Scientist: How does a nanobody grip a helical surface where greasy side chains lie among charged ones, when burying a charge without a partner is costly? The target is an Rx N-terminal domain-containing protein from Trifolium.

Target sequence: MNSPPRSTSTISSTKGPDSLPNVETLVESMKGMLREDLDNMLKTPWLVEHFLEIVEDLQSLATQLTPLQLGFLNQVKMVGNLLISDLPFIQSLDEASHKNINDLKRAHMIEAWTNIKAFARHL

Starting nanobody: EVQLVESGGGLVQAGGSLGLSCSASGLISGILHRGWYRQAPGKQREFVARISFLDIITYADTVKGRFTISRDNAKNTVYLQMNSLKPEDTAVYYCSSTDLDAEEYWGQGTLVTVSS

This is the structural model for those sequences.
Amino acid sequence: MNSPPRSTSTISSTKGPDSLPNVETLVESMKGMLREDLDNMLKTPWLVEHFLEIVEDLQSLATQLTPLQLGFLNQVKMVGNLLISDLPFIQSLDEASHKNINDLKRAHMIEAWTNIKAFARHL
Amino acid sequence: EVQLVESGGGLVQAGGSLGLSCSASGLISGILHRGWYRQAPGKQREFVARISFLDIITYADTVKGRFTISRDNAKNTVYLQMNSLKPEDTAVYYCSSTDLDAEEYWGQGTLVTVSS
């Protein structure tokens, strides 16, 4: 983990031409994402990418987060990691040979999503 | 620990083509983006291209239309096909990966020299 920041103009462009919004803007953007229907988000790659970019941006600002906001970040990272690992299996819901495993992965995603939404009410 | 190894660099004439590859080894879970950066002598490292785990691709304006990024997840490998090369493309090309913990992983670099 590299805690000391380098110049914001060099390695900070690892995400391409983007610049980082402030913490409050990122939190509000994530709250907006949470209003999306989960099934619609899972079917829409640019929404998934946007969700994950907000998570990445919040993590980059982790030292500026309040304890409550850090707890929120931890909840959204749980969904982020599930998306990266499990999204292909969730999208293939009708694969007969793997249906039970895919149903469990989907249930886990729904639970994690619900937990983020509950957490967000305290922000 | 993720290790990234670039290959495919070399000397090529202007207008030519060159393909780079970047193999990843080690624990490779949670990788959000994989990409390429380059650094010419005396200049800052600059973004070239990236591809997300969903195959969403971004290019720097200076390479758009000439370079193509792609990946093969089965081989844990990302590629950079460079066409219509110019002397200003001369640089050490670095492979990178970023995870959700904002950790950045870098290769050691491969030199590309474009002669006129």

Colleague: It has to cover the nonpolar patches while giving nearby charges a partner or room for water. All structures and binding effects here are computed, not measured. Numbering runs sequentially along each chain, without an antibody scheme.

At the start, the binder's CDR1 lies against the target's L52 and E56. CDR2 covers the target's P45, W46, V48 and E49 and reaches L83 and I84. In CDR3, L100 nestles among the target's L52, V55, G80, N81 and I84, while D101 pairs with its K77. Each trial edits the best design so far, the reference.

Scientist: What does R50K do in the binder's CDR2?

Colleague: Predicted binding is about the same. Arginine only grazes the target's E53, and lysine finds no lasting partner. The binder moves, bringing its L32 onto the target's I84 but losing contact with T14 and Q59. The reference stays.

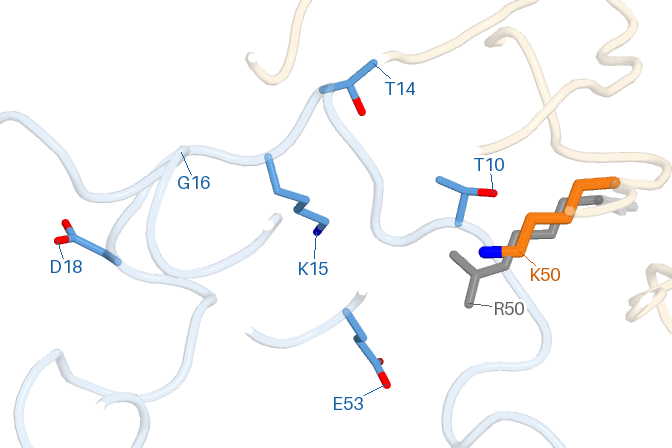
R50K near the target's T14 and E53, with the old side chain gray, the new one orange and target residues blue. The close-ups each come from a single predicted structure, whose polar contacts are dashed; the text goes by what most predictions agree on, which may be fewer bonds.

Scientist: And E104D, in CDR3?

Colleague: The model sees little change in binding. Glutamate hydrogen-bonds to T14 in a target loop, whereas the shorter aspartate loses touch and the binder resettles. That bond seems to contribute little, and E104 remains.

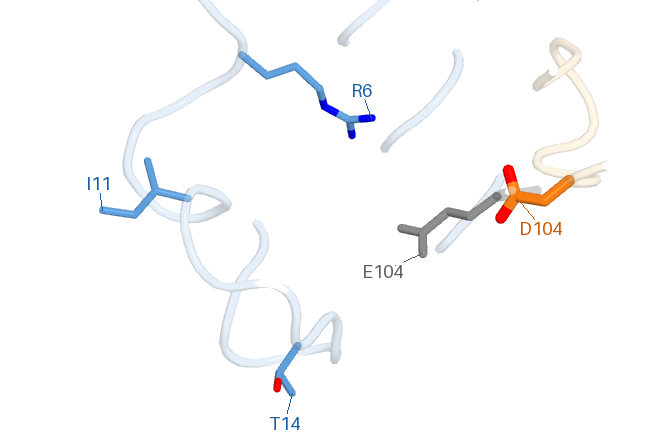
E104D with the target's R6, I11 and T14.

Scientist: What about R50G?

Colleague: It is predicted to bind more weakly and is dropped. Glycine merely brushes the target's I11, the binder repositions, and its framework Y37 leaves the target's T14. Since lysine is tolerated, a long, positive side chain may help near the target's E53, or glycine may loosen the binder's backbone.

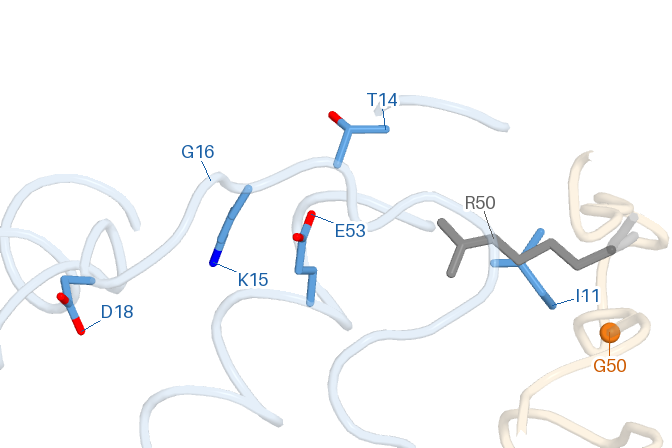
R50G with the target's I11, T14 and E53.

Scientist: How does F53V+L54V+T98N fare, across CDR2 and CDR3?

Colleague: This design is predicted to bind more tightly and becomes the reference. Binder V53 keeps the target's I84 but gives up L52 and L83, and V54 keeps P45 and V48 but releases E49. Where T98 only skimmed the target's E56, N98 hydrogen-bonds to it. The binder also reseats, and its R50 forms a salt bridge with the target's E49. Smaller side chains may let these polar pairs meet, though no edit can be credited alone.

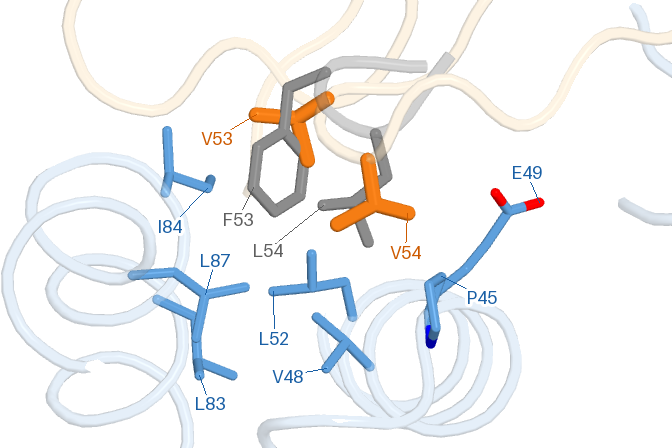
F53V and L54V with the target's P45, V48, E49, L52, L83 and I84.

Scientist: What comes of S52T+V54G+D101N, in the same loops?

Colleague: It is far less likely to bind, by the model, and is discarded. No reliable bound arrangement emerges, so only the old contacts can guide us. Threonine might crowd the binder's hydrogen bond to the target's E49, glycine removes the side chain covering P45 and V48, and neutral asparagine cannot make the salt bridge to K77. Any of these could be responsible.

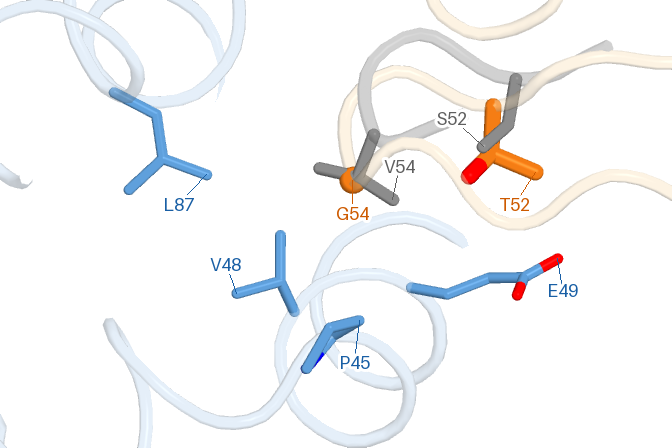
S52T and V54G with the target's P45, V48 and E49.

Scientist: And L32I, in CDR1?

Colleague: Tighter binding is predicted, so I32 joins the reference. Like leucine, it rests against the target's L52 and E56, but now the binder's S52 and V54 also press against the target's E49. Isoleucine branches closer to the backbone, which may settle the neighboring loops into a better fit.

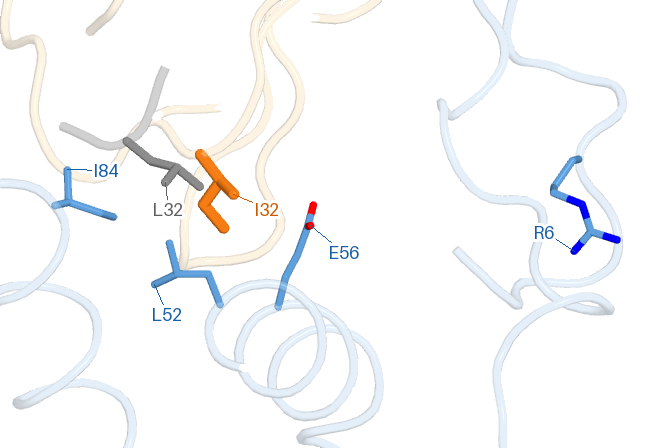
L32I with the target's L52, E56 and I84.

Scientist: What happens with L100F, in CDR3?

Colleague: It is predicted to bind far more weakly, and leucine stays. The ring still meets the target's V55, N81 and I84, but trades G80 for K77. CDR2 suffers too: binder S52 loses its hydrogen bond to the target's E49, V54 leaves that same glutamate, and V53 leaves the target's I84. Probably the ring is too bulky for the hollow over that glycine and disturbs the wider fit.

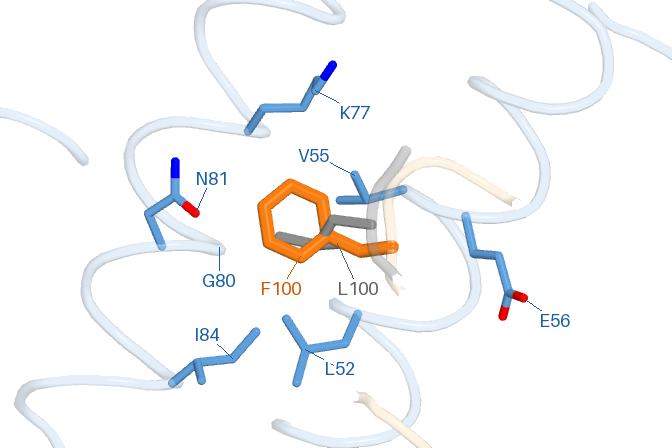
L100F with the target's V55, K77, G80, N81 and I84.

Scientist: What about G30N+I56G+D101R, one edit in each CDR?

Colleague: Much weaker binding is predicted, so none is kept. Binder position 30 remains at the fringe of the target's N81 and I84. I56 covered the target's P45, W46 and E49, whereas glycine only grazes E49. R101 replaces the salt bridge to the target's K77 with a glancing touch on Q59. The binder moves, and its H33 loses a hydrogen bond to the target's E53. Lost nonpolar cover and reversed charge are both plausible causes.

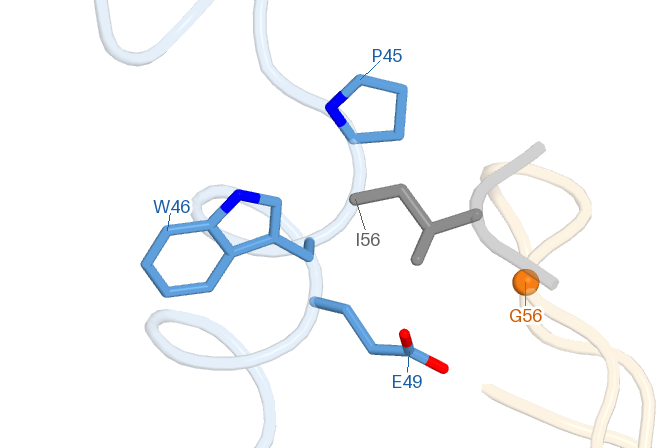
I56G with the target's P45, W46 and E49.

Scientist: And I56F by itself, in CDR2?

Colleague: By the model, it is less likely to bind, and the reference stands. Phenylalanine retains the target's W46 and E49 but misses P45. Binder I32 gains the target's I84, while H33 swaps its bond to the target's E53 for contact with E49. A flat ring seems to suit this patch less well than a branched chain.

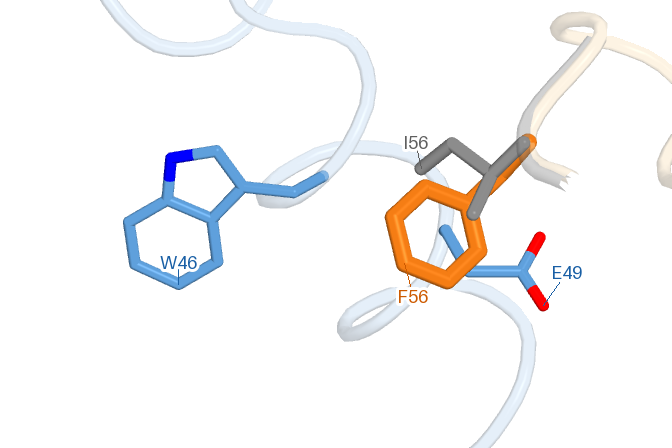
I56F with the target's W46 and E49, the old binder overlaid on the new pose.

Scientist: How does I32Q+H33K+L100K turn out, in CDR1 and CDR3?

Colleague: It is much less likely to bind, by the model, and is set aside. The binder cannot be placed with confidence. Glutamine replaces a hydrophobic contact with the target's L52, K33 replaces the histidine bonded to the target's E53, and K100 puts a charge where leucine met the target's V55 and I84. Burying that charge could be costly, but this trial does not isolate it.

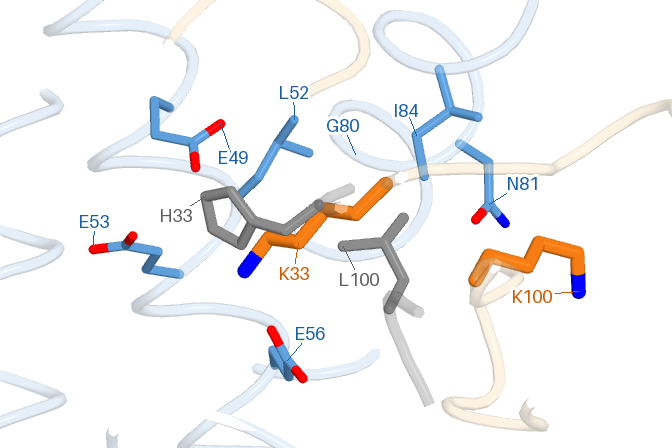
H33K and L100K with the target's E53, G80, N81 and I84.

Scientist: What does E104S do in CDR3?

Colleague: Predicted binding is essentially unchanged, and the edit is not retained. In the reference, glutamate hydrogen-bonds to the target's S13 and the backbone of T14, while serine holds neither. Binder H33 also lets go of the target's E53. These polar contacts look dispensable, perhaps because water can replace them.

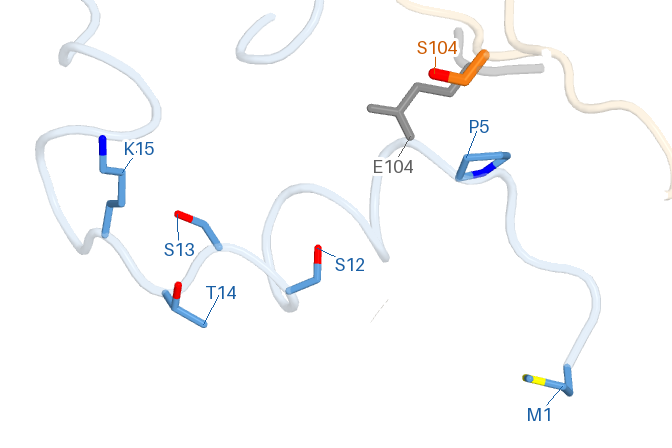
E104S with the target's S13 and T14.

Scientist: And G30L+I56V+S96F, spread over the CDRs?

Colleague: The design is about as likely to bind as the reference, by the model, so nothing carries forward. Binder L30 stays peripheral to the target's N81 and I84, and F96, like serine, makes no persistent contact. V56 preserves isoleucine's hold on the target's P45, W46 and E49, suggesting that a smaller branched chain can serve. Binder N98 gains packing against the target's E56, while S52 loses its hydrogen bond to the target's E49.

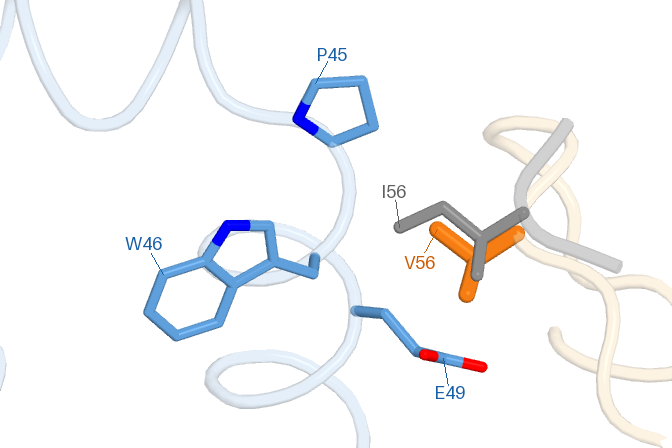
I56V with the target's P45, W46 and E49.

Scientist: What follows from I32T+S52R+L100I, also spanning the CDRs?

Colleague: The prediction is weaker binding, and the reference holds. Binder T32 gains a hydrogen bond to the target's E56 but abandons L52. R52 turns serine's hydrogen bond with the target's E49 into a salt bridge, and I100 keeps leucine's neighbors while adding the target's K77. Meanwhile, binder H33 and V54 lose the target's E53 and E49, respectively. New polar links may not repay lost packing, though the edits' shares are unknown.

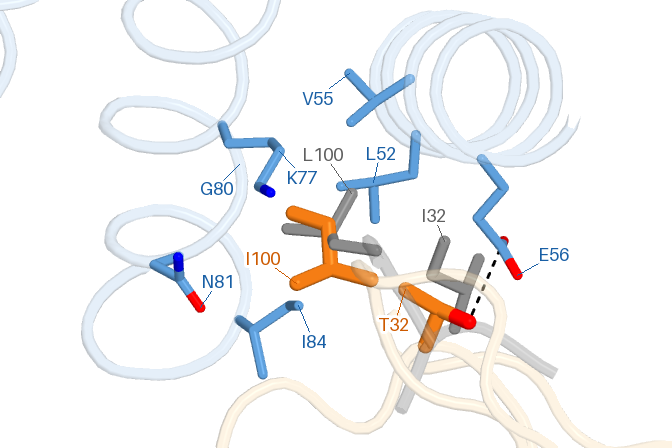
I32T and L100I with the target's L52, V55, E56, K77 and I84.

Scientist: What about E104Q, in CDR3?

Colleague: Predicted binding holds about level, and E104 stays. The neutral amide gives up the hydrogen bonds to the target's S13 and T14 and only brushes S13. As the binder readjusts, its H33 leaves the target's E53 and its S52 sits less snugly on E49. As with aspartate and serine, losing this loop contact seems to cost little.

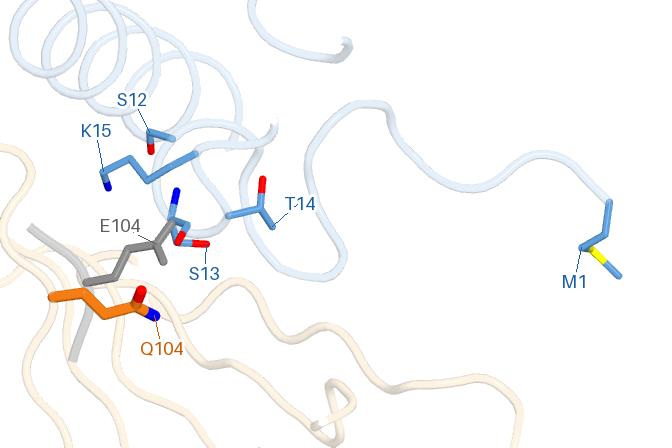
E104Q with the target's S13 and T14.

Scientist: And I32H+V54H+A102H, a histidine in each CDR?

Colleague: Binding is far less likely, by the model, so these are dropped. No trustworthy complex is predicted. Previously, I32 touched the target's L52 and E56, V54 its P45, V48 and E49, and A102 its Q59 and S60. Polar rings may fit poorly in place of these compact nonpolar side chains, but we cannot tell which matters.

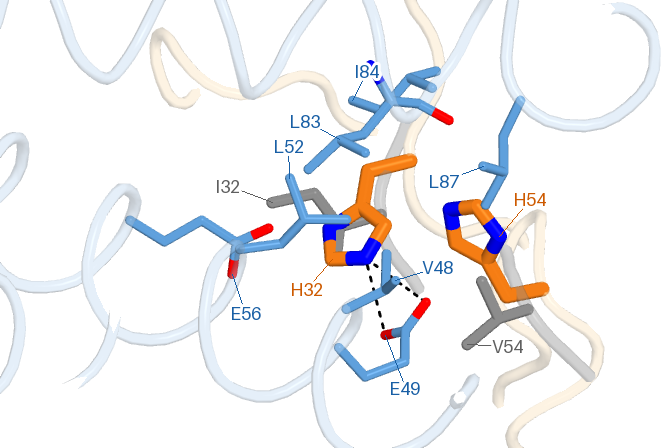
I32H and V54H with the target's V48, E49, L52 and E56.

Scientist: What does D99T do in CDR3?

Colleague: It is predicted to bind more tightly and becomes the reference. Both aspartate and threonine only skim the target's E56, though binder I32 now reaches the target's I84. The direct contacts explain little. Removing a negative charge near a glutamate may relieve repulsion.

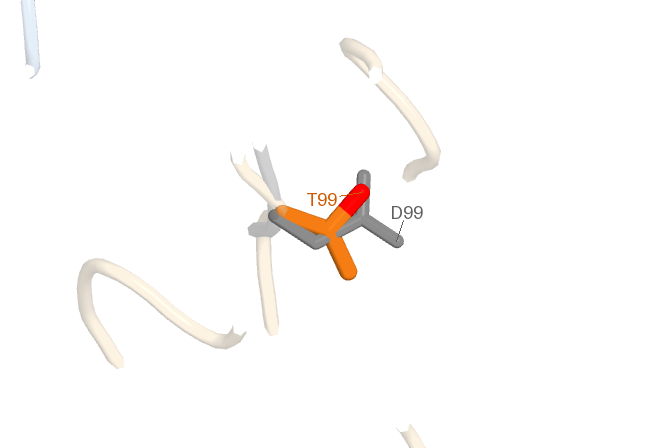
D99T, with no target residue close enough to be drawn.

Scientist: How does I56F behave in this reference?

Colleague: Again it is predicted to bind more weakly, and isoleucine stays. The ring keeps the target's W46 and E49 and loses P45, this time with no other contact changes. That strengthens the inference that covering the proline matters.

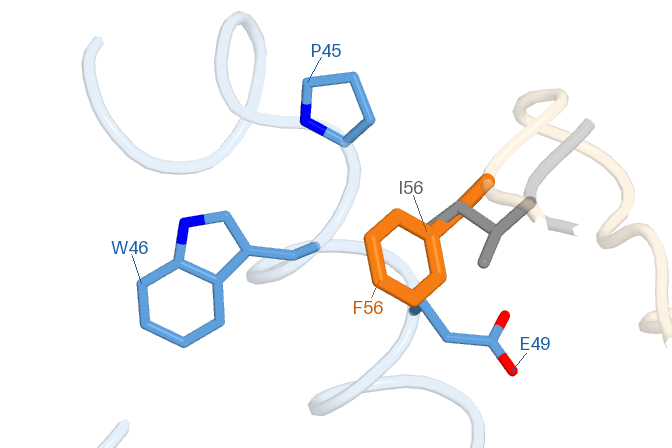
I56F with the target's P45, W46 and E49.

Scientist: And Y105H, in CDR3?

Colleague: There is no appreciable change in predicted binding. Neither ring engages the target consistently, which probably explains it, and tyrosine remains.

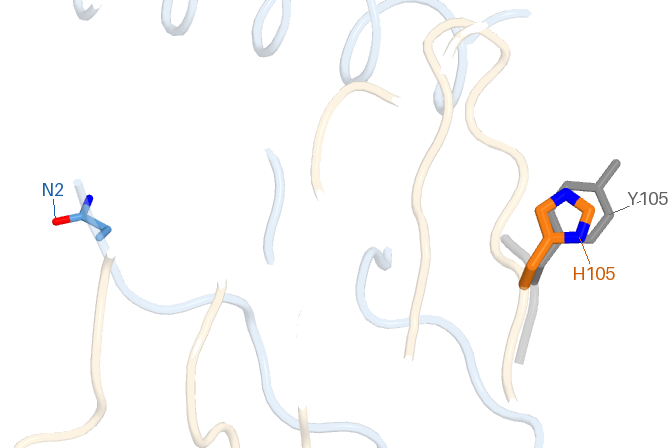
Y105H with the target's N2.

Scientist: Which design is best overall?

Colleague: The one carrying L32I+F53V+L54V+T98N+D99T. It is predicted to bind far more tightly than the start, with a confidently modelled interface.

Final nanobody: EVQLVESGGGLVQAGGSLGLSCSASGLISGIIHRGWYRQAPGKQREFVARISVVDIITYADTVKGRFTISRDNAKNTVYLQMNSLKPEDTAVYYCSSNTLDAEEYWGQGTLVTVSS

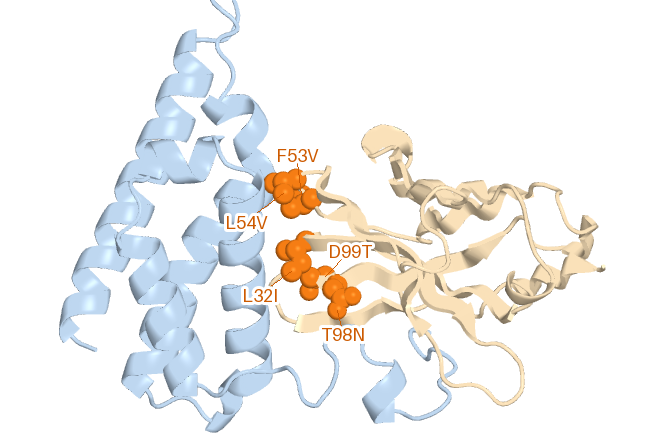
The final complex, with the target pale blue, the binder pale orange and side chains that differ from the start as orange spheres.

Scientist: So what does this target want from a binder?

Colleague: The predictions favor compact, branched hydrophobic side chains: binder I32 against the target's L52 and I84, V54 over its P45 and V48, I56 across its P45 and W46, and L100 in the hollow lined by its L52, V55, G80, N81 and I84.

Around these, the favored design supplies polar partners. Binder R50 bridges the target's E49 and E53, S52 hydrogen-bonds to the target's E49, N98 to its E56, and D101 pairs with its K77. Small A102 fits against the target's Q59 and S60. Apart from R50, support for these comes from contacts and combined edits.

On the binder, the predictions favor neutral threonine over aspartate at 99 and show little preference among the variants at 104 and 105. They argue against glycine at 50 and phenylalanine at 56 or 100 and, less conclusively, against shrinking the hydrophobic anchors to glycine, making them polar or removing the negative charge at 101.